The target is a DNA-binding GntR family transcriptional regulator from Burkholderiales.

Target sequence: MTKADSTPTLASSIAAMLRERIAHGEFAPGAKLRLDELRTMFGVSLSPLREALSRLCAEGFVATEDQRGYRVVPVSQNNLDEVIRLRVQFESYALREAIIKGDDVWEGEVLAALHRLNKIERGRVDAQGVSQWEQFHSVFHRRLISACGMPLLLHFCETLHDLNDRYRRIFLSDNPIDRDVRQEHVDICTATLERRPDEACELLRSHVERTGANVLKALGDGRASSAGAA

Starting minibinder, the first reference: LEPIEDVVERSKGLSNKELQEVLTYQAVLAVNEYIREGKTLRQIIEEVIDYLKDYMPPESLLWVLPFYLRTKGWNPEPYIDYMKILLGLN

The predicted pose of the binder on its target:
């Protein structure tokens, strides 16, 4: 066991910055990631950059092309459907385990995450408010399952959530706030804290499938977010 | 139940939003401790508010405390106006 796990490596920092930029559309779906340009952008040598890209490949954000380098994974209805289906399976399993194992501290963490998320006003749509909402939304889903005691499962759930978030940001970033989502989060949290795993998992499944279906519809219509229209 | 001043002291360096998250789960811990002590709903409300009111925004307490009490099987609705008075909201 090493002590390096508490200190970000340069490669992990580059991976986090690239993941965020990919999610925010700075690199279009399917765009080639040129190592010379990335090296200049981050001011780093090739070794940590290749390590970061390898991590993003493992996470499904980047694909390798034979000896031609790296590419942002293109958008795909089949890929998004796979992400949604895997989220349902993995997050439901993790949530059930979290309800079994969680204590008062965990309950407090879940409630705090919901409260923070629900404080963001939803009557206005601007880029800062949407980005902050997505950050707090991700934290809420992470807190719900955090007591499951299965670090590998948590990692998979986080990766799947991030992949789903990329699609949502591309295809739904300028849509009005979905008021059903707020109540769905409240209902999931209520069932979770009341320790009703069958109900909590069914509510989570319905939430993931409903919001995923909205993104699938937008993707199938061929729409892209107007976020780049500035 | 840890003195709230100690929680706040070790939370120095956190952003205001991060501190509010810490205080939210302190509210949950306090509720559970007071339940274990056998306190009434009124006592729990009074003592949680007294524990946190100087550090947690009143509107946040008014949201968090009734929400969590409902999940523990209590009916806080008759006390909402009382909570507003205790929090100085009117």
């Amino acid at each position: 066991m090493t002590k390096a796990d508490s200190t970000p490596t340069l490669a992990s920092s580059i991976a986090a910055m690239l993941r965020e930029r990919i999610a925010h559309g700075e690199f279009a779906p399917g765009a080639k990631l040129r190592l010379d340009e990335l090296r200049t952008m981050f001011g780093v040598s090739l070794s940590p950059l290749r390590e970061a890209l390898s991590r993003l490949c493992a996470e499904g954000f980047v694909a390798t092309e034979d000896q031609r380098g790296y590419r942002v994974v293109p958008v795909s209805q089949n890929n998004l459907d796979e992400v949604i289906r895997l989220r349902v399976q993995f997050e439901s399993y993790a949530l059930r385990e979290a309800i079994i194992k969680g204590d008062d501290v965990w309950e407090g963490e879940v409630l705090a995450a919901l409260h923070r998320l629900n404080k963001i006003e939803r009557g206005r749509v601007d880029a800062q408010g949407v980005s902050q909402w997505e950050q707090f939304h991700s934290v809420f889903h992470r807190r719900l399952i955090s007591a499951c005691g299965m670090p590998l499962l948590l990692h998979f759930c986080e990766t799947l959530h991030d992949l789903n978030d990329r699609y949502r940001r591309i295809f739904l970033s300028d849509n009005p706030i979905d008021r059903d989502v707020r109540q769905e989060h409240v209902d999931i949290c209520t069932a979770t804290l009341e320790r009703r795993p069958d109900e909590a998992c069914e509510l989570l499944r319905s939430h993931v499938e409903r919001t995923g279906a909205n993104v699938l519809k937008a993707l199938g219509d061929g729409r892209a977010s107007s976020a780049g229209a500035a | 139940l840890e003195p709230i001043e100690d929680v706040v002291e070790r939370s120095k360096g956190l952003s205001n939003k991060e501190l509010q998250e810490v205080l939210t789960y302190q509210a949950v811990l306090a509720v559970n401790e007071y339940i274990r002590e056998g306190k009434t709903l009124r006592q729990i409300i009074e003592e949680v508010i007294d524990y946190l009111k100087d550090y947690m925004p009143p509107e946040s307490l008014l949201w968090v405390l009734p929400f969590y009490l409902r999940t523990k099987g209590w009916n806080p609705e008759p006390y909402i106006d009382y909570m507003k008075i205790l929090l100085g909201l009117n």

All structures and binding changes here are computed predictions, not laboratory observations.

## Mutant 1: Tyr68Arg

Q: What does the binder mutation Tyr68Arg do to predicted binding?

A: Decline, and a steep one. Tyr68, on binder helix 4, hydrogen-bonds to target Glu107 and rests against Leu111 and Leu193. With arginine, the binder cannot be placed reliably. A charged, flexible chain probably suits those target leucines less well than an aromatic ring does.

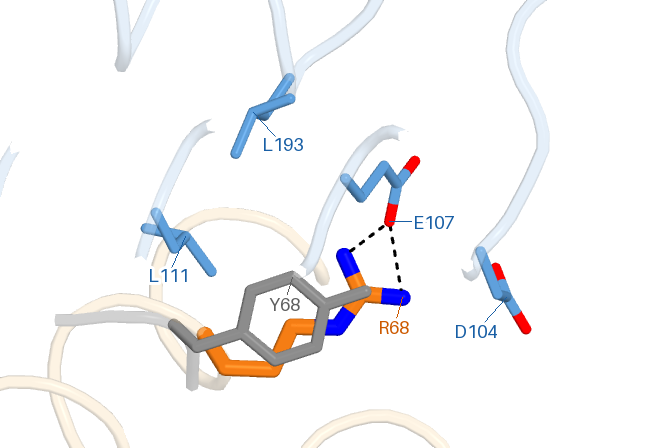
Tyr68Arg near target Glu107, Leu111 and Leu193, with the old side chain gray, the new one orange and target residues blue. These views use one predicted model apiece and draw its polar contacts as dashes; only those that persist from model to model count as bonds in the text.

## Mutant 2: Val28Ile

Q: Is Val28Ile expected to increase affinity for the target?

A: No, a large decrease is expected. Val28, on binder helix 2, sits against target Glu107 and Gly108, and the mutant yields no trustworthy complex. Glycine lets a neighboring helix come very close, so there may be no room for isoleucine's extra carbon.

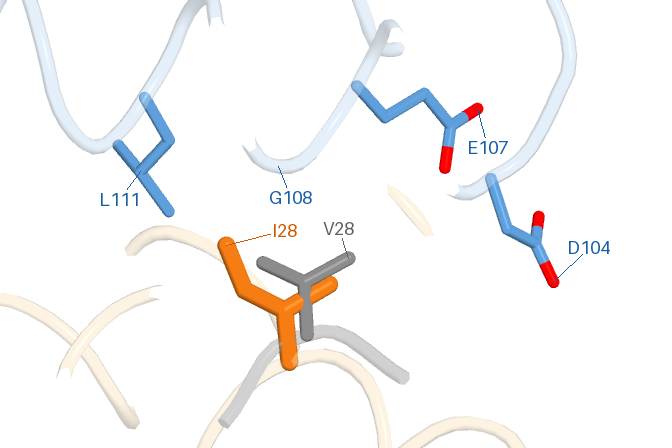
Val28Ile beside target Asp104, Glu107, Gly108 and Leu111.

## Mutant 3: Ser60Gln and Val64His

Q: Does the mutant with Ser60Gln and Val64His retain less affinity than the reference?

A: Yes, it is predicted to retain far less. Both original helix 4 residues touch target His115, with the serine also hydrogen-bonding to it. The mutant's placement is uncertain. Larger side chains may crowd the histidine, but neither mutation can be blamed alone.

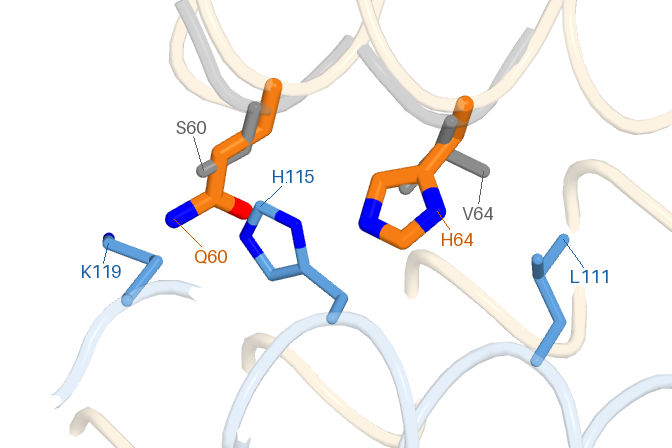
Ser60Gln and Val64His with target Leu111, His115 and Lys119.

## Mutant 4: Lys17Asp and Ile85Arg

Q: What do Lys17Asp and Ile85Arg do to binding?

A: They greatly enhance predicted binding, and this mutant becomes the reference. On binder helix 2, Lys17 only grazes target Arg116, Gln132 and Phe136, whereas aspartate settles against Arg116. Position 85, on helix 5, makes no lasting target contact with either side chain, and binder Tyr68 loses touch with target Leu193. Removing a positive charge near the target's arginine plausibly helps, though neither mutation is tested alone.

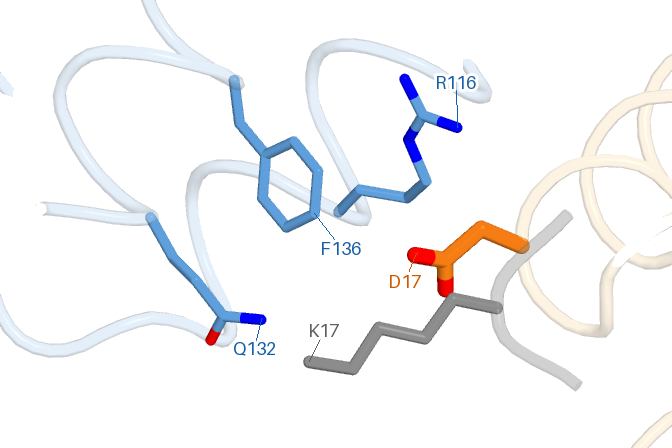
Lys17Asp near target Arg116, Gln132 and Phe136.

## Mutant 5: Asp17Asn

Q: Can you tell me whether Asp17Asn damages the interface?

A: Predicted binding holds, and the reference keeps Asp17. Asparagine is similar in size but neutral, and only brushes target Arg116. This suggests that a negative charge is not essential here.

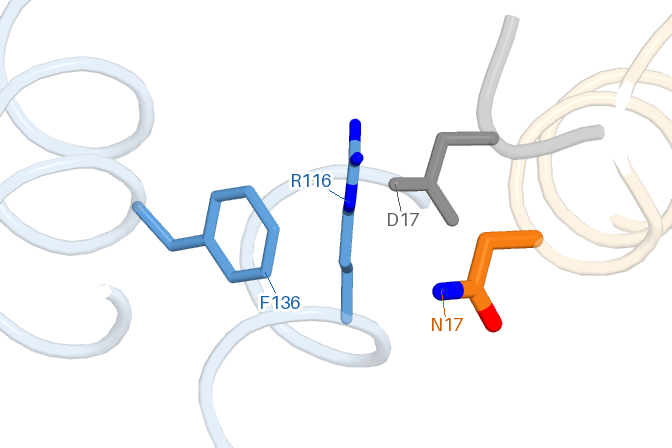
Asp17Asn beside target Arg116 and Phe136.

## Mutant 6: Phe67Trp

Q: Does Phe67Trp weaken the interaction?

A: Yes, the modelled interaction weakens sharply. Phe67, on binder helix 4, lies on a hydrophobic patch of target Leu111, Leu114 and Cys189. Tryptophan keeps these contacts and reaches target Val186, but binder Lys72 loses its salt bridge to target Glu107. The bulkier ring may nudge the helix out of its best fit.

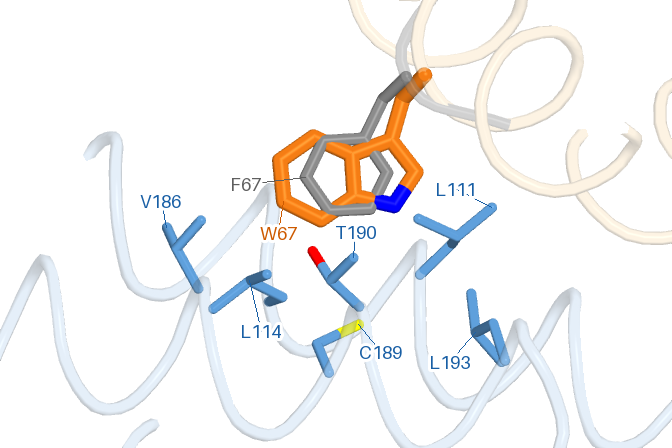
Phe67Trp among target Leu111, Leu114, Val186 and Cys189.

## Mutant 7: Asp17Tyr

Q: What is the predicted effect of Asp17Tyr on binding?

A: Negligible. Tyrosine keeps the contact with target Arg116 and adds Ile120 and Phe136, while binder Asn32 loses a hydrogen bond to target Asp104. The gains and the loss may cancel, and Asp17 stays.

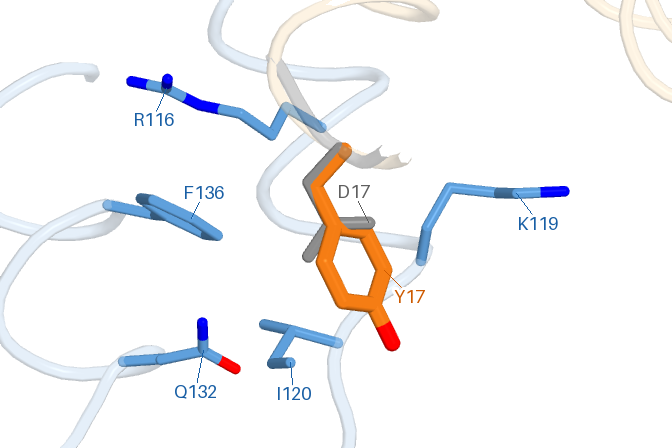
Asp17Tyr near target Arg116, Ile120 and Phe136, with the old binder laid onto the new pose.

## Mutant 8: Thr71Lys

Q: Is Thr71Lys expected to raise affinity?

A: No, a large drop is expected. Thr71, on binder helix 4, leans on target Leu193, and with lysine no dependable binding arrangement emerges. A long, charged side chain is probably hard to accommodate against that leucine.

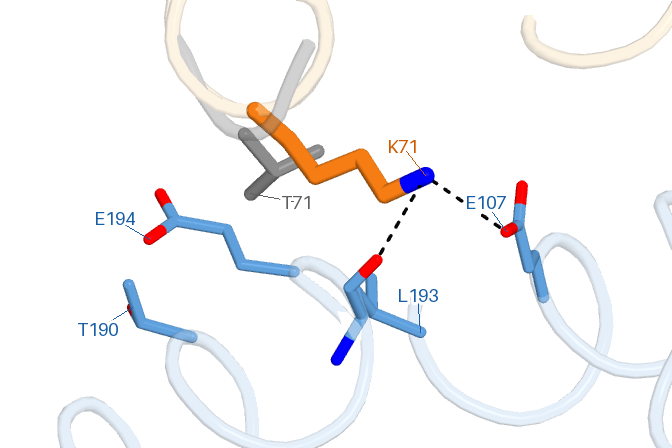
Thr71Lys with target Glu107, Thr190, Leu193 and Glu194.

## Mutant 9: Trp63Leu

Q: Does the Trp63Leu mutant retain less affinity than the reference?

A: No, computed affinity is about the same, and Trp63 stays. This helix 4 tryptophan covers target Leu111, Leu114 and His115, whereas leucine scarcely reaches His115. Binder Asn32 also loses its hydrogen bond to target Asp104. New packing of binder Val28 on target Leu111, and of binder Tyr68 on target Leu193, may compensate.

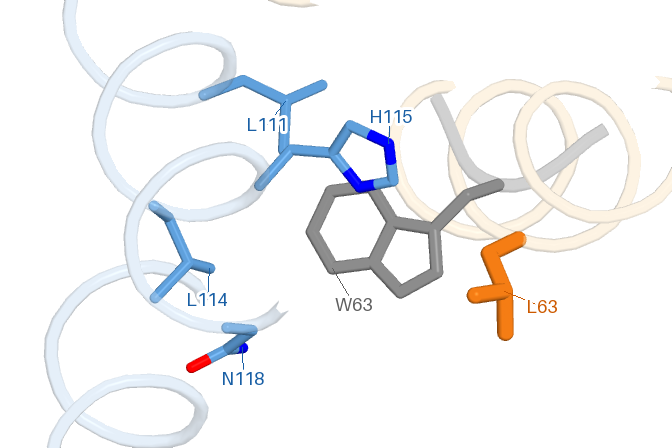
Trp63Leu facing target Leu111, Leu114 and His115.

## Mutant 10: Tyr25Val

Q: What does Tyr25Val do to binding?

A: It enhances predicted binding and is carried into the reference. On binder helix 2, valine keeps tyrosine's contacts with target Val105 and Gly108 and adds Glu109. Binder Tyr68 regains target Leu193, and binder Lys72 hydrogen-bonds to that leucine's backbone, although binder Glu21 loses its salt bridge to target Arg116. The smaller side chain may let the binder seat more snugly.

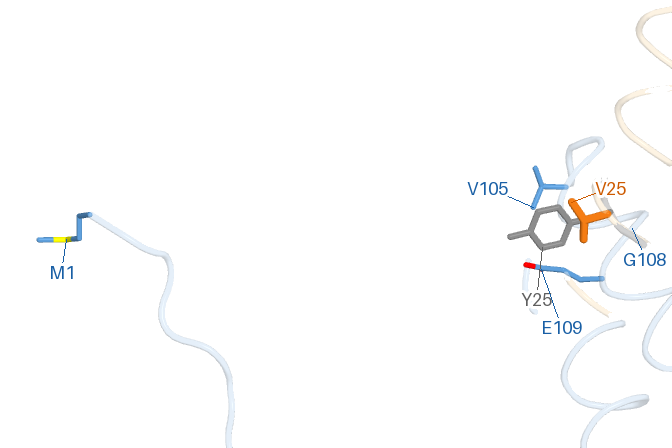
Tyr25Val beside target Val105, Gly108 and Glu109.

## Mutant 11: Asp17Ser and Val64Ser

Q: Could you say whether Asp17Ser and Val64Ser damage the interface?

A: Binding is predicted to hold, and neither is kept. Binder Asp17 and Val64 lie against target Arg116 and His115 respectively, which the serines only skim, and binder Tyr68 leaves target Leu193. Binder Gln20 may make up the difference by meeting target Ala112 and hydrogen-bonding to Arg116.

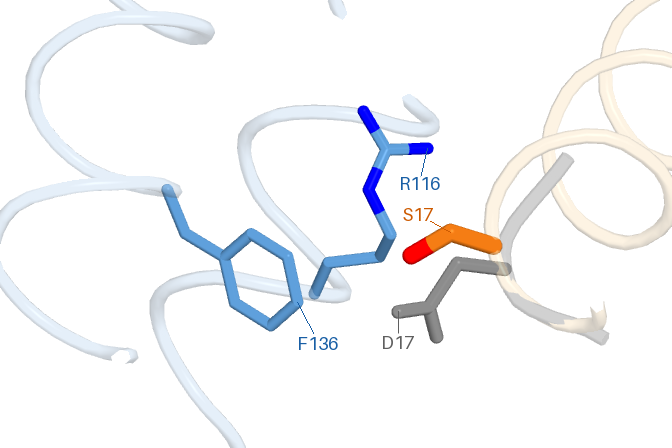
Asp17Ser near target Arg116 and Phe136.

## Mutant 12: Thr24Ser and Arg36Glu

Q: Do Thr24Ser and Arg36Glu, both on helix 2, weaken the interaction?

A: No, the modelled interaction is essentially unaffected, and the reference stands. Lacking threonine's methyl, Ser24 keeps target Ala112 but loses Leu111, while Glu36 gives up arginine's salt bridge to target Asp104. Binder Tyr68 and Lys72 also release target Leu193. New contacts from binder Asp17 to target Phe136 and binder Val64 to target Leu111 may offset this.

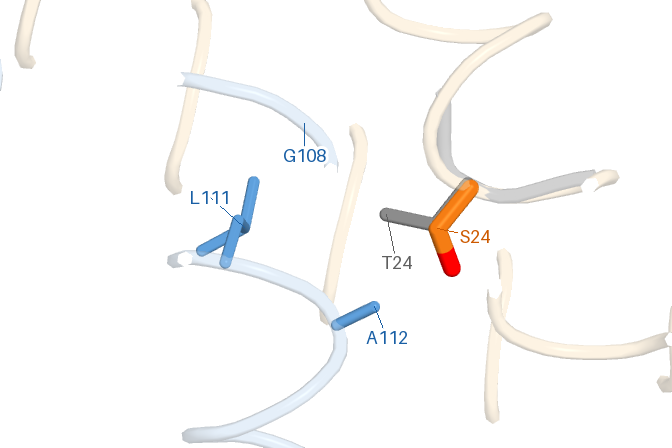
Thr24Ser with target Gly108, Leu111 and Ala112.

## Mutant 13: Glu21Lys and Lys72Arg

Q: Briefly, what change in predicted binding follows from Glu21Lys and Lys72Arg?

A: Essentially none, so neither is kept. On binder helix 2, Lys21 still touches target Ala112 and adds Glu109, but glutamate's salt bridge to target Arg143 gives way to neighboring positive charges. On helix 4, Arg72 preserves lysine's bonds to target Glu107 and the Leu193 backbone. Binder Arg36 loses its bridge to target Asp104. The contacts do not explain why these losses cost so little.

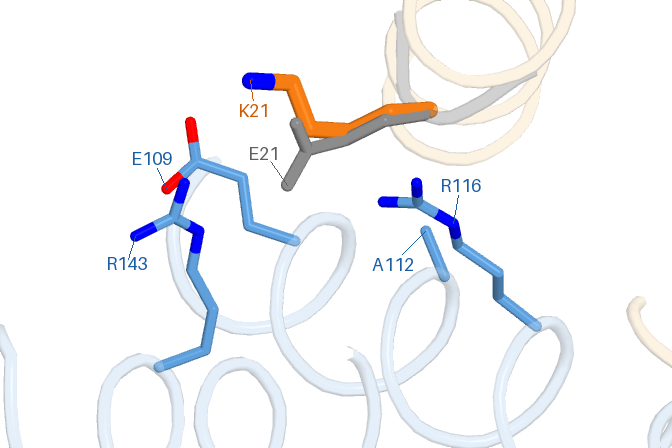
Glu21Lys among target Glu109, Ala112, Arg116 and Arg143.

## Mutant 14: Glu21His and Tyr68Phe

Q: Are Glu21His and Tyr68Phe expected to increase affinity?

A: No, little change is expected, and the reference stands. Binder His21 trades the bridge to target Arg143 for a hydrogen bond to Glu109. Binder Phe68 still lies against target Glu107, Leu111 and Leu193 but cannot hydrogen-bond to Glu107, which binder Asn32 now does. The ring seems to matter more than its hydroxyl.

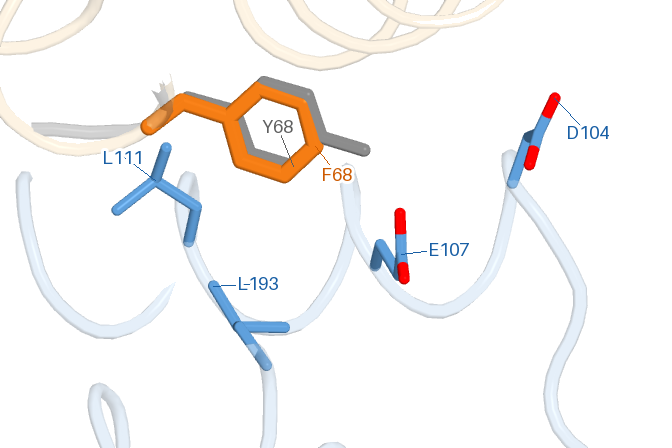
Tyr68Phe near target Glu107, Leu111 and Leu193.

## Mutant 15: Glu21Asp and Leu29Phe

Q: Does the mutant with Glu21Asp and Leu29Phe retain less affinity than the reference?

A: No, it is predicted to retain about the same, and neither is kept. On binder helix 2, the shorter Asp21 bridges to target Arg116 instead of Arg143, while Phe29 meets target Asp104 and Val105 as leucine does. Binder Val25 loses target Val105, and binder Lys72 its backbone hydrogen bond. Both mutations conserve general chemistry, which may explain the tolerance.

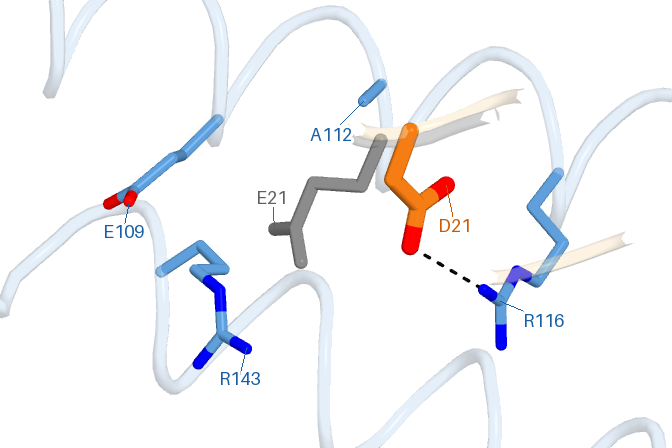
Glu21Asp with target Ala112, Arg116 and Arg143.

## What the predictions favor

The best design overall is mutant 10, which carries Lys17Asp, Tyr25Val and Ile85Arg and is predicted to bind far better than the start.

Final sequence: LEPIEDVVERSKGLSNDELQEVLTVQAVLAVNEYIREGKTLRQIIEEVIDYLKDYMPPESLLWVLPFYLRTKGWNPEPYIDYMKRLLGLN

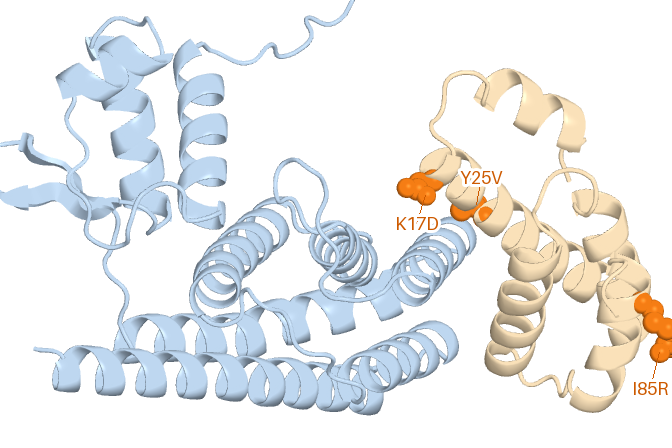
The final complex, with the target pale blue, the binder pale orange and side chains that differ from the start as orange spheres.

Two binder helices carry the modelled interface. On helix 4, the predictions favor phenylalanine at 67, an aromatic ring at 68 and compact threonine at 71, covering the target's hydrophobic surface from Leu111 and Leu114 to Leu193. Lysine or arginine at binder position 72 pairs with target Glu107. On helix 2, they favor valines at 25 and 28 against target Gly108, and apparently an acidic or neutral residue at 17, near target Arg116.

Binder positions 21, 24, 29, 36 and 63 tolerate the substitutions tried, though mostly in paired mutations. The predictions disfavor extra bulk at 28 and 67, enlarging 60 and 64 together, and long, positively charged side chains at 68 and 71. Close fit in the center appears to matter more than any single salt bridge at the edge.